Reshaping a minibinder for a Fusobacterium protein

A phenylalanine on a helix, with a charged glutamate for a neighbour, is the landmark of this binding site. It belongs to our target, a metallopeptidase domain-containing protein from Fusobacterium. Every structure and binding outcome here is computed, not measured.

The target: MKDNINEIIKNIIEFMWKEYGVIIIFSNEKLIEKTQLAFYKSMIIEKREKLDIIKVNLNNINSYKKDLGINETKLFVLLHEIAHFLLLKAKYKQQEIYADLIAYFIIQELIFKENFINIISNILELIDFENFSKIDESISKDLKDISKLFIYKYRKFLKINK

The starting binder: SINDLVSQFADFLILFAILTNTGDDEYLKNILKSAEKEFEKFKKLLEEYGKKNPKSSKEVKKLIKIFEKRLKFVRKKFEERLKKKQ

This is the structural model for those sequences.
């Protein structure tokens, strides 16, 4: 049983930097908000260059719901924040459930084999099903399209840089 | 494959939760009833997979519980929708 999830996370980190200039940081520092697992932030630095950062809190993930797989949670949380970035690039409305669905769609396309059962069960526990009232069918299609574009570019990156 | 069935059922739960806001009540009722029946067949397949793959047995049991939880949630939301229309 190999831990392919960590390799996928590594590849995603490299892809996000190379394709989009997004910096991904995994940190053990305590966040002020004890339940915050990660965030995405865009800022403007000197010379009007834009800096996009995703920060994932390992400390909070390790202590979050004891029954969840740590690596599976890391992947979903990372993709959830990447989804916020993708929504911004697409000039689409920001909603937590939108980011959750994009992350779900991406994972379905990336991870089909050894860990799939555990990953899907983690995702279904992490998604807040109460938020589905904010989605209709046309929105679901749009989110799937955003996810497919990400997957297409990511797979192309892997072929070139593998 | 078992992964395809897992993906299809997870997709169903998500899609149905979305559709309870906009769909045809009789259509959704029939689909939900059929899905609950098909889940019992799917649960047996998952249990057989867990027996043949002992390293996955714990994850299979966890997934079954989560599917049951989410199916009950979807049923509850559908019933709440029917009450609002009365």

The binder has 86 residues, so every residue below with a number above 100 is the target's, including that phenylalanine, Phe129. The binder's first helix runs past Tyr104 and Gln108, and its third follows the stretch from Ile117 to Glu130. Each mutant is made from, and compared with, the best version so far: the working design.

What happens with proline in place of Leu13 and tryptophan in place of Phe67?

Prediction: This mutant is less likely to bind. Leu13 in the first helix grazed Phe129, and Phe67 in the third rested on Leu124, but now the model cannot place the binder reliably. Proline may disrupt its helix, or tryptophan may be too bulky.

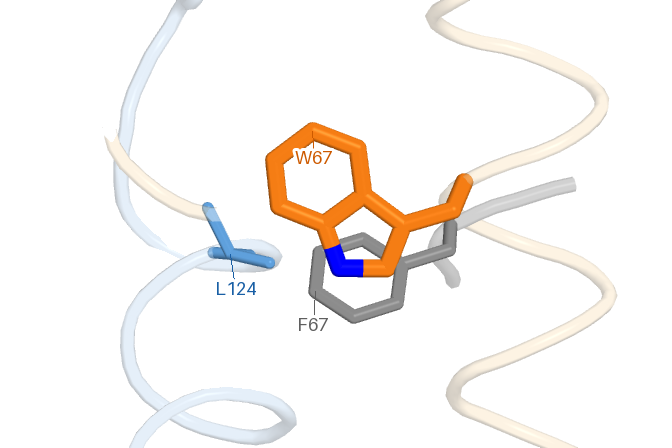
Tryptophan in place of Phe67 near Leu124, with the old side chain gray, the new one orange and the target blue. Throughout, dashed lines are the polar contacts of just the one model drawn; the text goes by what most predictions agree on, which may be fewer bonds.

What about glycine in place of Asn3 and phenylalanine in place of Ala10?

Prediction: By the model, binding is more likely, and both first-helix changes enter the working design. Alanine touched only Tyr104, whereas phenylalanine also reaches Leu124, Ile127 and Phe129. Covering that hydrophobic patch plausibly outweighs losing Asn3's hydrogen bonds to the backbone of Phe112 and Lys113, though neither change is tested alone.

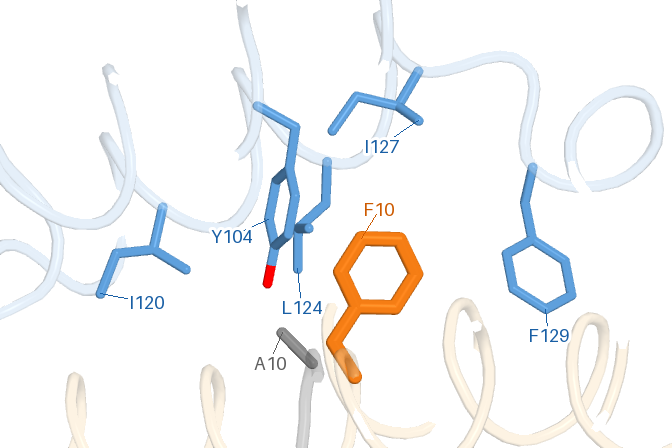
Phenylalanine in place of Ala10, among Tyr104, Ile120, Leu124, Ile127 and Phe129.

How does the binder fare with leucine in place of Phe10 and glycine in place of Ala17?

Prediction: It is far less likely to bind, and no dependable complex emerges. Leucine lacks the broad ring that lay against Tyr104 and Phe129, while glycine removes the methyl group beside Ser133 and may loosen the helix.

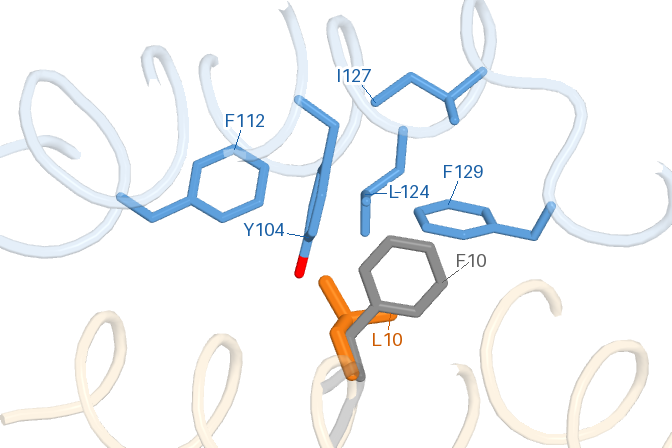
Leucine in place of Phe10, with Tyr104, Leu124, Ile127 and Phe129.

And if leucine in place of Phe10 comes with isoleucine in place of Gly3?

Prediction: Binding is again much less likely, with the binder's position uncertain. Gly3 only brushed the target, so suspicion falls on the shared loss of the ring at position 10.

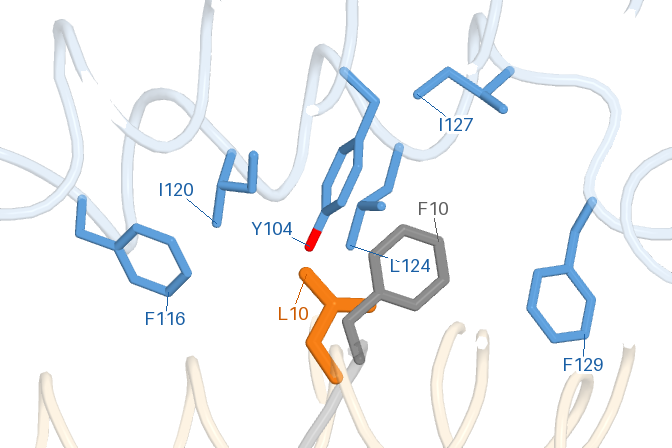
Leucine in place of Phe10, near Tyr104, Phe116, Ile120 and Phe129.

What comes of asparagine in place of Ala17 and alanine in place of Glu59?

Prediction: The mutant is about as likely to bind, and the working design stays. Asn17 adds a hydrogen bond to the backbone of Phe129, while position 59, in the third helix, loses its bond to Ser121. The effects may cancel.

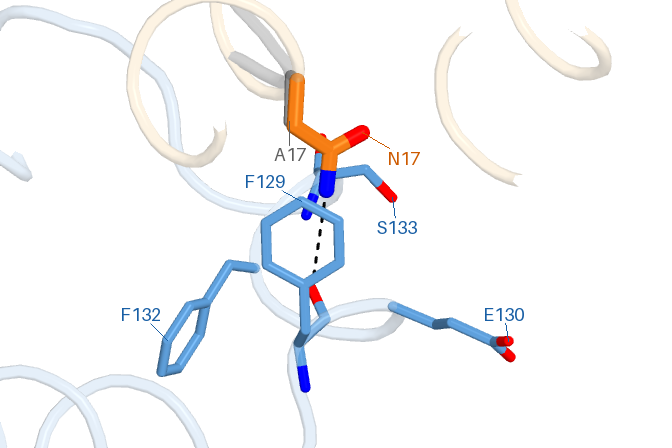
Asparagine in place of Ala17, beside Phe129 and Ser133.

What do valine in place of Ile2 and aspartate in place of Ser56 do?

Prediction: They make binding far more likely, and both are kept. Position 2 trades its contact with Asn115 for Ile117, and Asp56, in the third helix, settles against that same isoleucine, which serine hardly reached. A closer fit around Ile117 may help, though such modest shifts do not fully explain the gain.

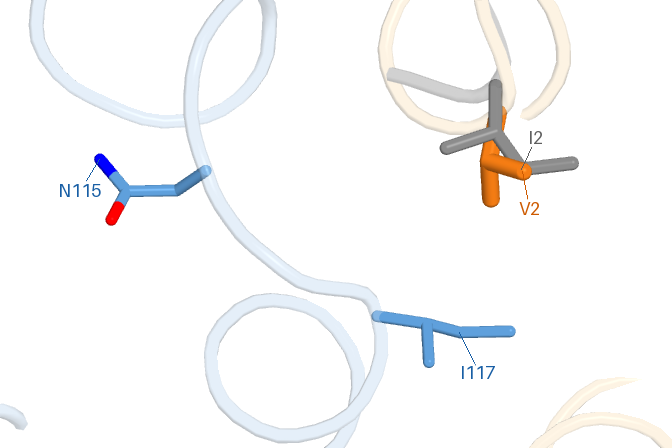
Valine in place of Ile2, with Asn115 and Ile117.

How about threonine in place of Lys62 and proline in place of Arg70?

Prediction: The model finds this mutant much less likely to bind and offers no trustworthy arrangement. Lys62 formed a salt bridge with Glu125, and Arg70 donated hydrogen bonds to the backbone of Leu124 and Ile127. Neither replacement has that reach or charge, and proline may also kink the third helix.

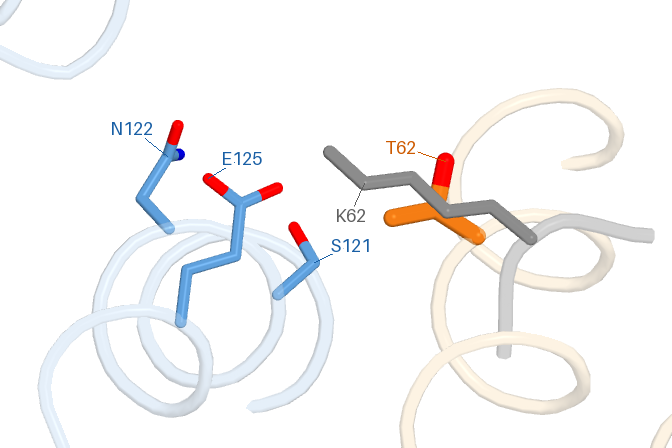
Threonine in place of Lys62, near Ser121, Asn122 and Glu125.

What follows from asparagine in place of Glu59 and arginine in place of Lys77?

Prediction: Binding becomes less likely. Farther along the third helix, Arg77 meets Ser133 more fully than lysine did, but Asn59 drops the hydrogen bond to Ser121. That loss is an incomplete explanation, since the Ala59 mutant lost the same bond and held level.

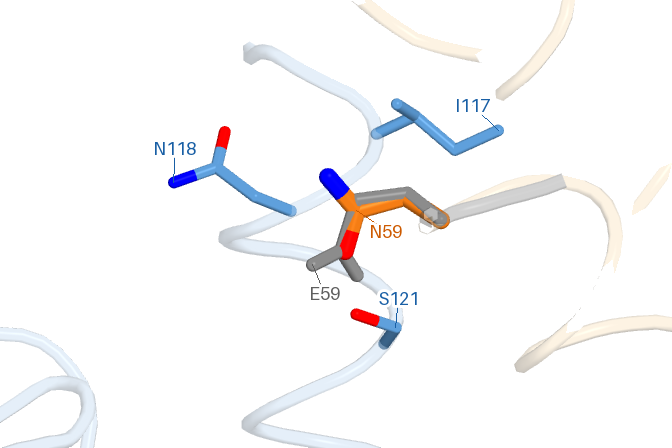
Asparagine in place of Glu59, with Ile117, Asn118 and Ser121.

What about isoleucine in place of Ser1 and glutamine in place of Glu59?

Prediction: This pair leaves the binder far less likely to bind. At the chain's tip, position 1 loses a faint touch with Lys113, and Ala17 slips off Phe129, yet Gln59 keeps glutamate's partners. The contacts do not explain so large a drop.

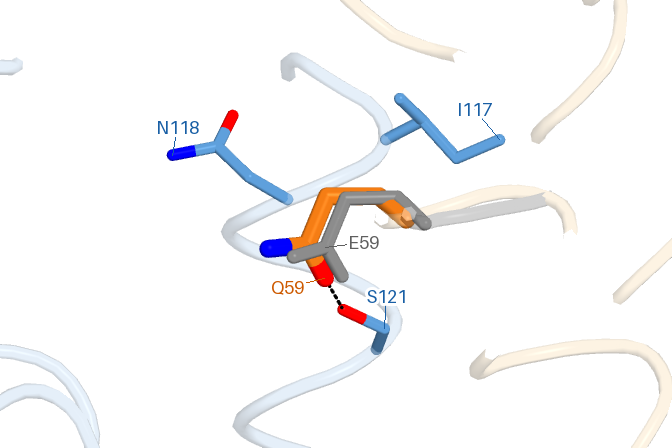
Glutamine in place of Glu59, with Ile117, Asn118 and Ser121.

How do leucine in place of Phe10 and isoleucine in place of Phe73 compare?

Prediction: Binding is far less likely, and the model settles on no clear complex. Phe73 lay across Phe129, Glu130 and Ser133 from the third helix, so both changes take an aromatic partner away from Phe129. Smaller, branched side chains probably cover this surface poorly.

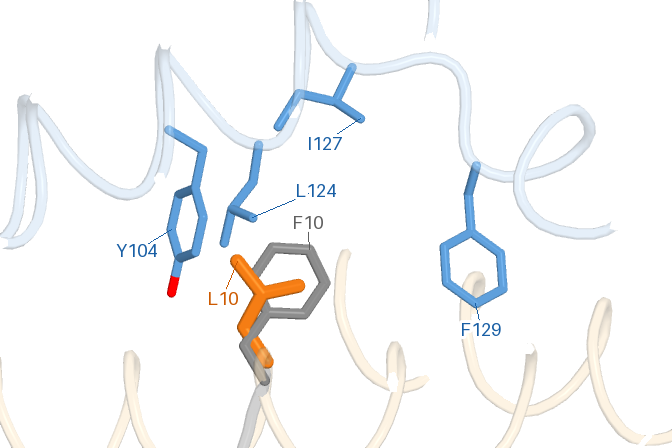
Leucine in place of Phe10, among Tyr104, Leu124, Ile127 and Phe129.

What happens with leucine in place of Asp11 and tyrosine in place of Ile18?

Prediction: The mutant is much less likely to bind, and its placement is unresolved. On the first helix, leucine cannot reproduce Asp11's hydrogen bonds to Tyr104 and Gln108. Tyrosine may also crowd the spot where Ile18 met Ile135, Asp136 and Glu137.

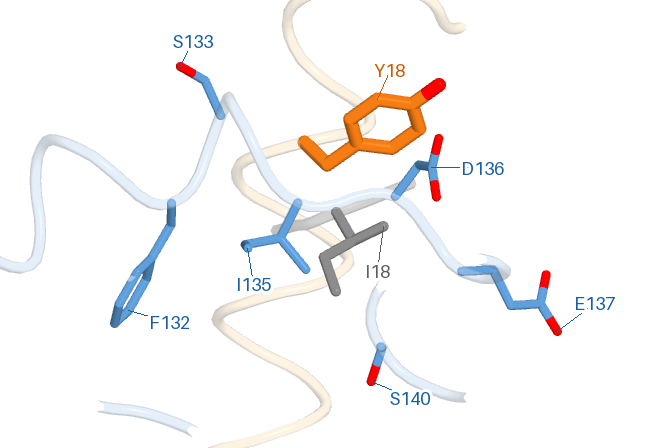
Tyrosine in place of Ile18, near Ile135, Asp136 and Glu137.

And valine in place of Leu13 with arginine in place of Phe73?

Prediction: Far less likely to bind, by the model, with no reliable fit. Both original residues leaned on Phe129. Valine is shorter and less suited to helices, and arginine puts a charge by the ring, which nearby Glu130 may not offset.

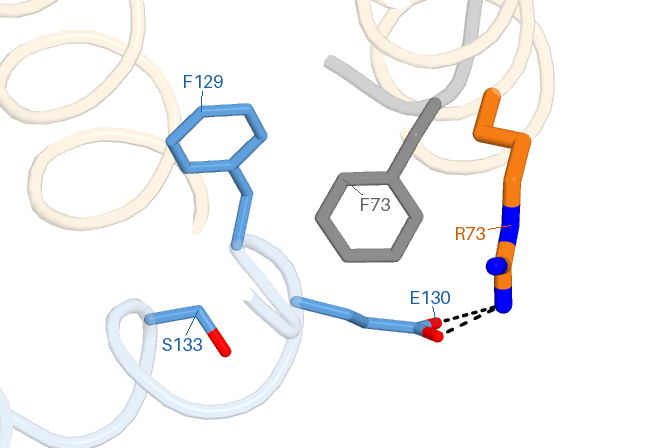
Arginine in place of Phe73, with Phe129, Glu130 and Ser133.

What if glutamine in place of Lys62 accompanies arginine in place of Phe73?

Prediction: Here too binding is much less likely, and the complex is uncertain. Neutral glutamine cannot keep the salt bridge to Glu125. Every mutant lacking Phe73 fares badly, which suggests its ring matters, although each carries another change.

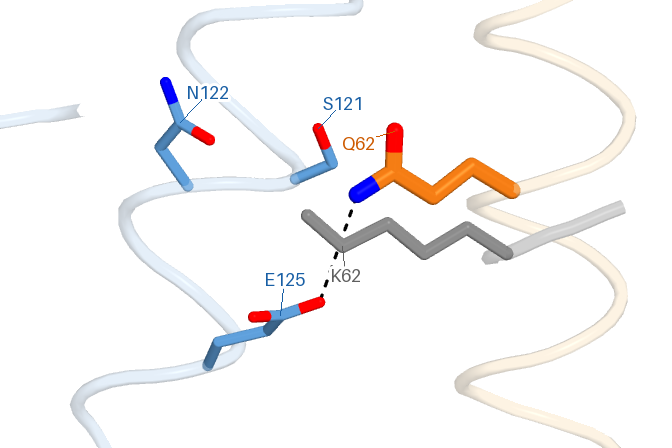
Glutamine in place of Lys62, near Ser121, Asn122 and Glu125.

What is the effect of histidine in place of Phe67 and lysine in place of Arg70?

Prediction: The binder is far less likely to bind and finds no convincing position. Histidine is a more polar partner for Leu124. Lysine keeps the charge but lacks arginine's forked tip, which may be needed to span the backbone of Leu124 and Ile127.

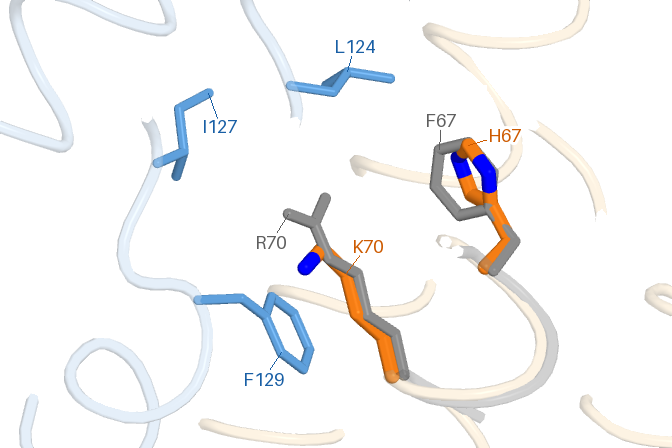
Lysine in place of Arg70 and histidine in place of Phe67, with Leu124, Ile127 and Phe129.

How about asparagine in place of Asp11 and arginine in place of Lys77?

Prediction: This mutant is more likely to bind and becomes the working design. Asn11 keeps the hydrogen bonds to Tyr104 and Gln108, and Arg77 rests on Ser133. A neutral side chain may be easier to bury at position 11. Arg77 also appeared in a losing mutant, so its share is unclear.

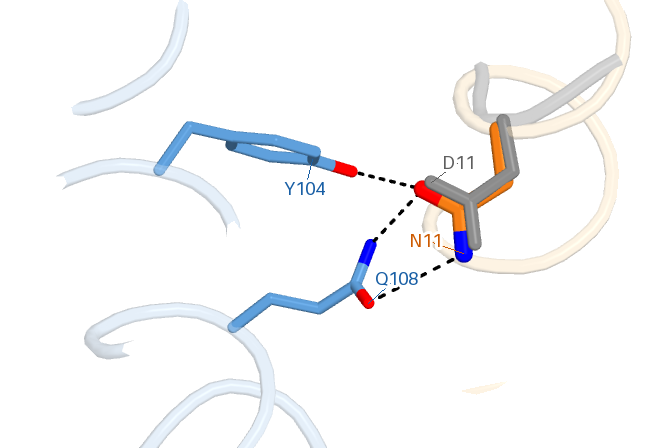
Asparagine in place of Asp11, with Tyr104 and Gln108.

That mutant is the best overall, and by the model it is far more likely to bind than the starting binder. It carries Val2, Gly3, Phe10, Asn11, Asp56 and Arg77.

Its sequence: SVGDLVSQFFNFLILFAILTNTGDDEYLKNILKSAEKEFEKFKKLLEEYGKKNPKDSKEVKKLIKIFEKRLKFVRKRFEERLKKKQ

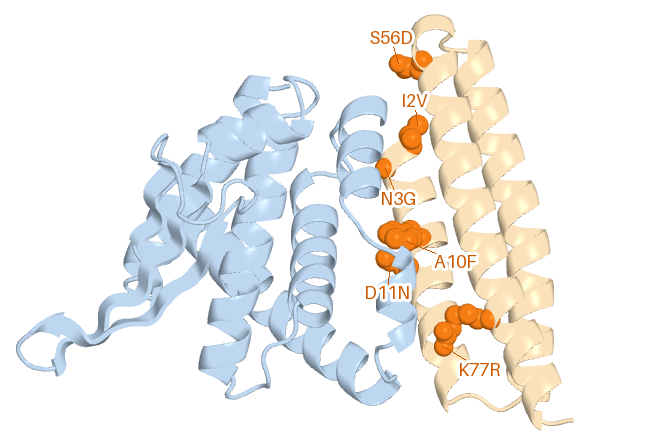
The final complex, with the target pale blue, the binder pale orange and the changed side chains as orange spheres.

For this target, the predictions favor a hydrophobic center built from two binder helices: aromatic rings at positions 10 and 73 against Phe129, Leu13 and Ile14 alongside, and Phe67 on Leu124. Around it they favor a neutral hydrogen-bonding side chain at 11 for Tyr104 and Gln108, lysine at 62 for Glu125, arginine at 70 for the target's backbone, and Val2 with Asp56 beside Ile117. Because the changes come in pairs, these individual roles are inferences. The predictions argue against putting proline within the helices, swapping the central rings for smaller or charged side chains, and removing the polar partners at 11, 62 and 70.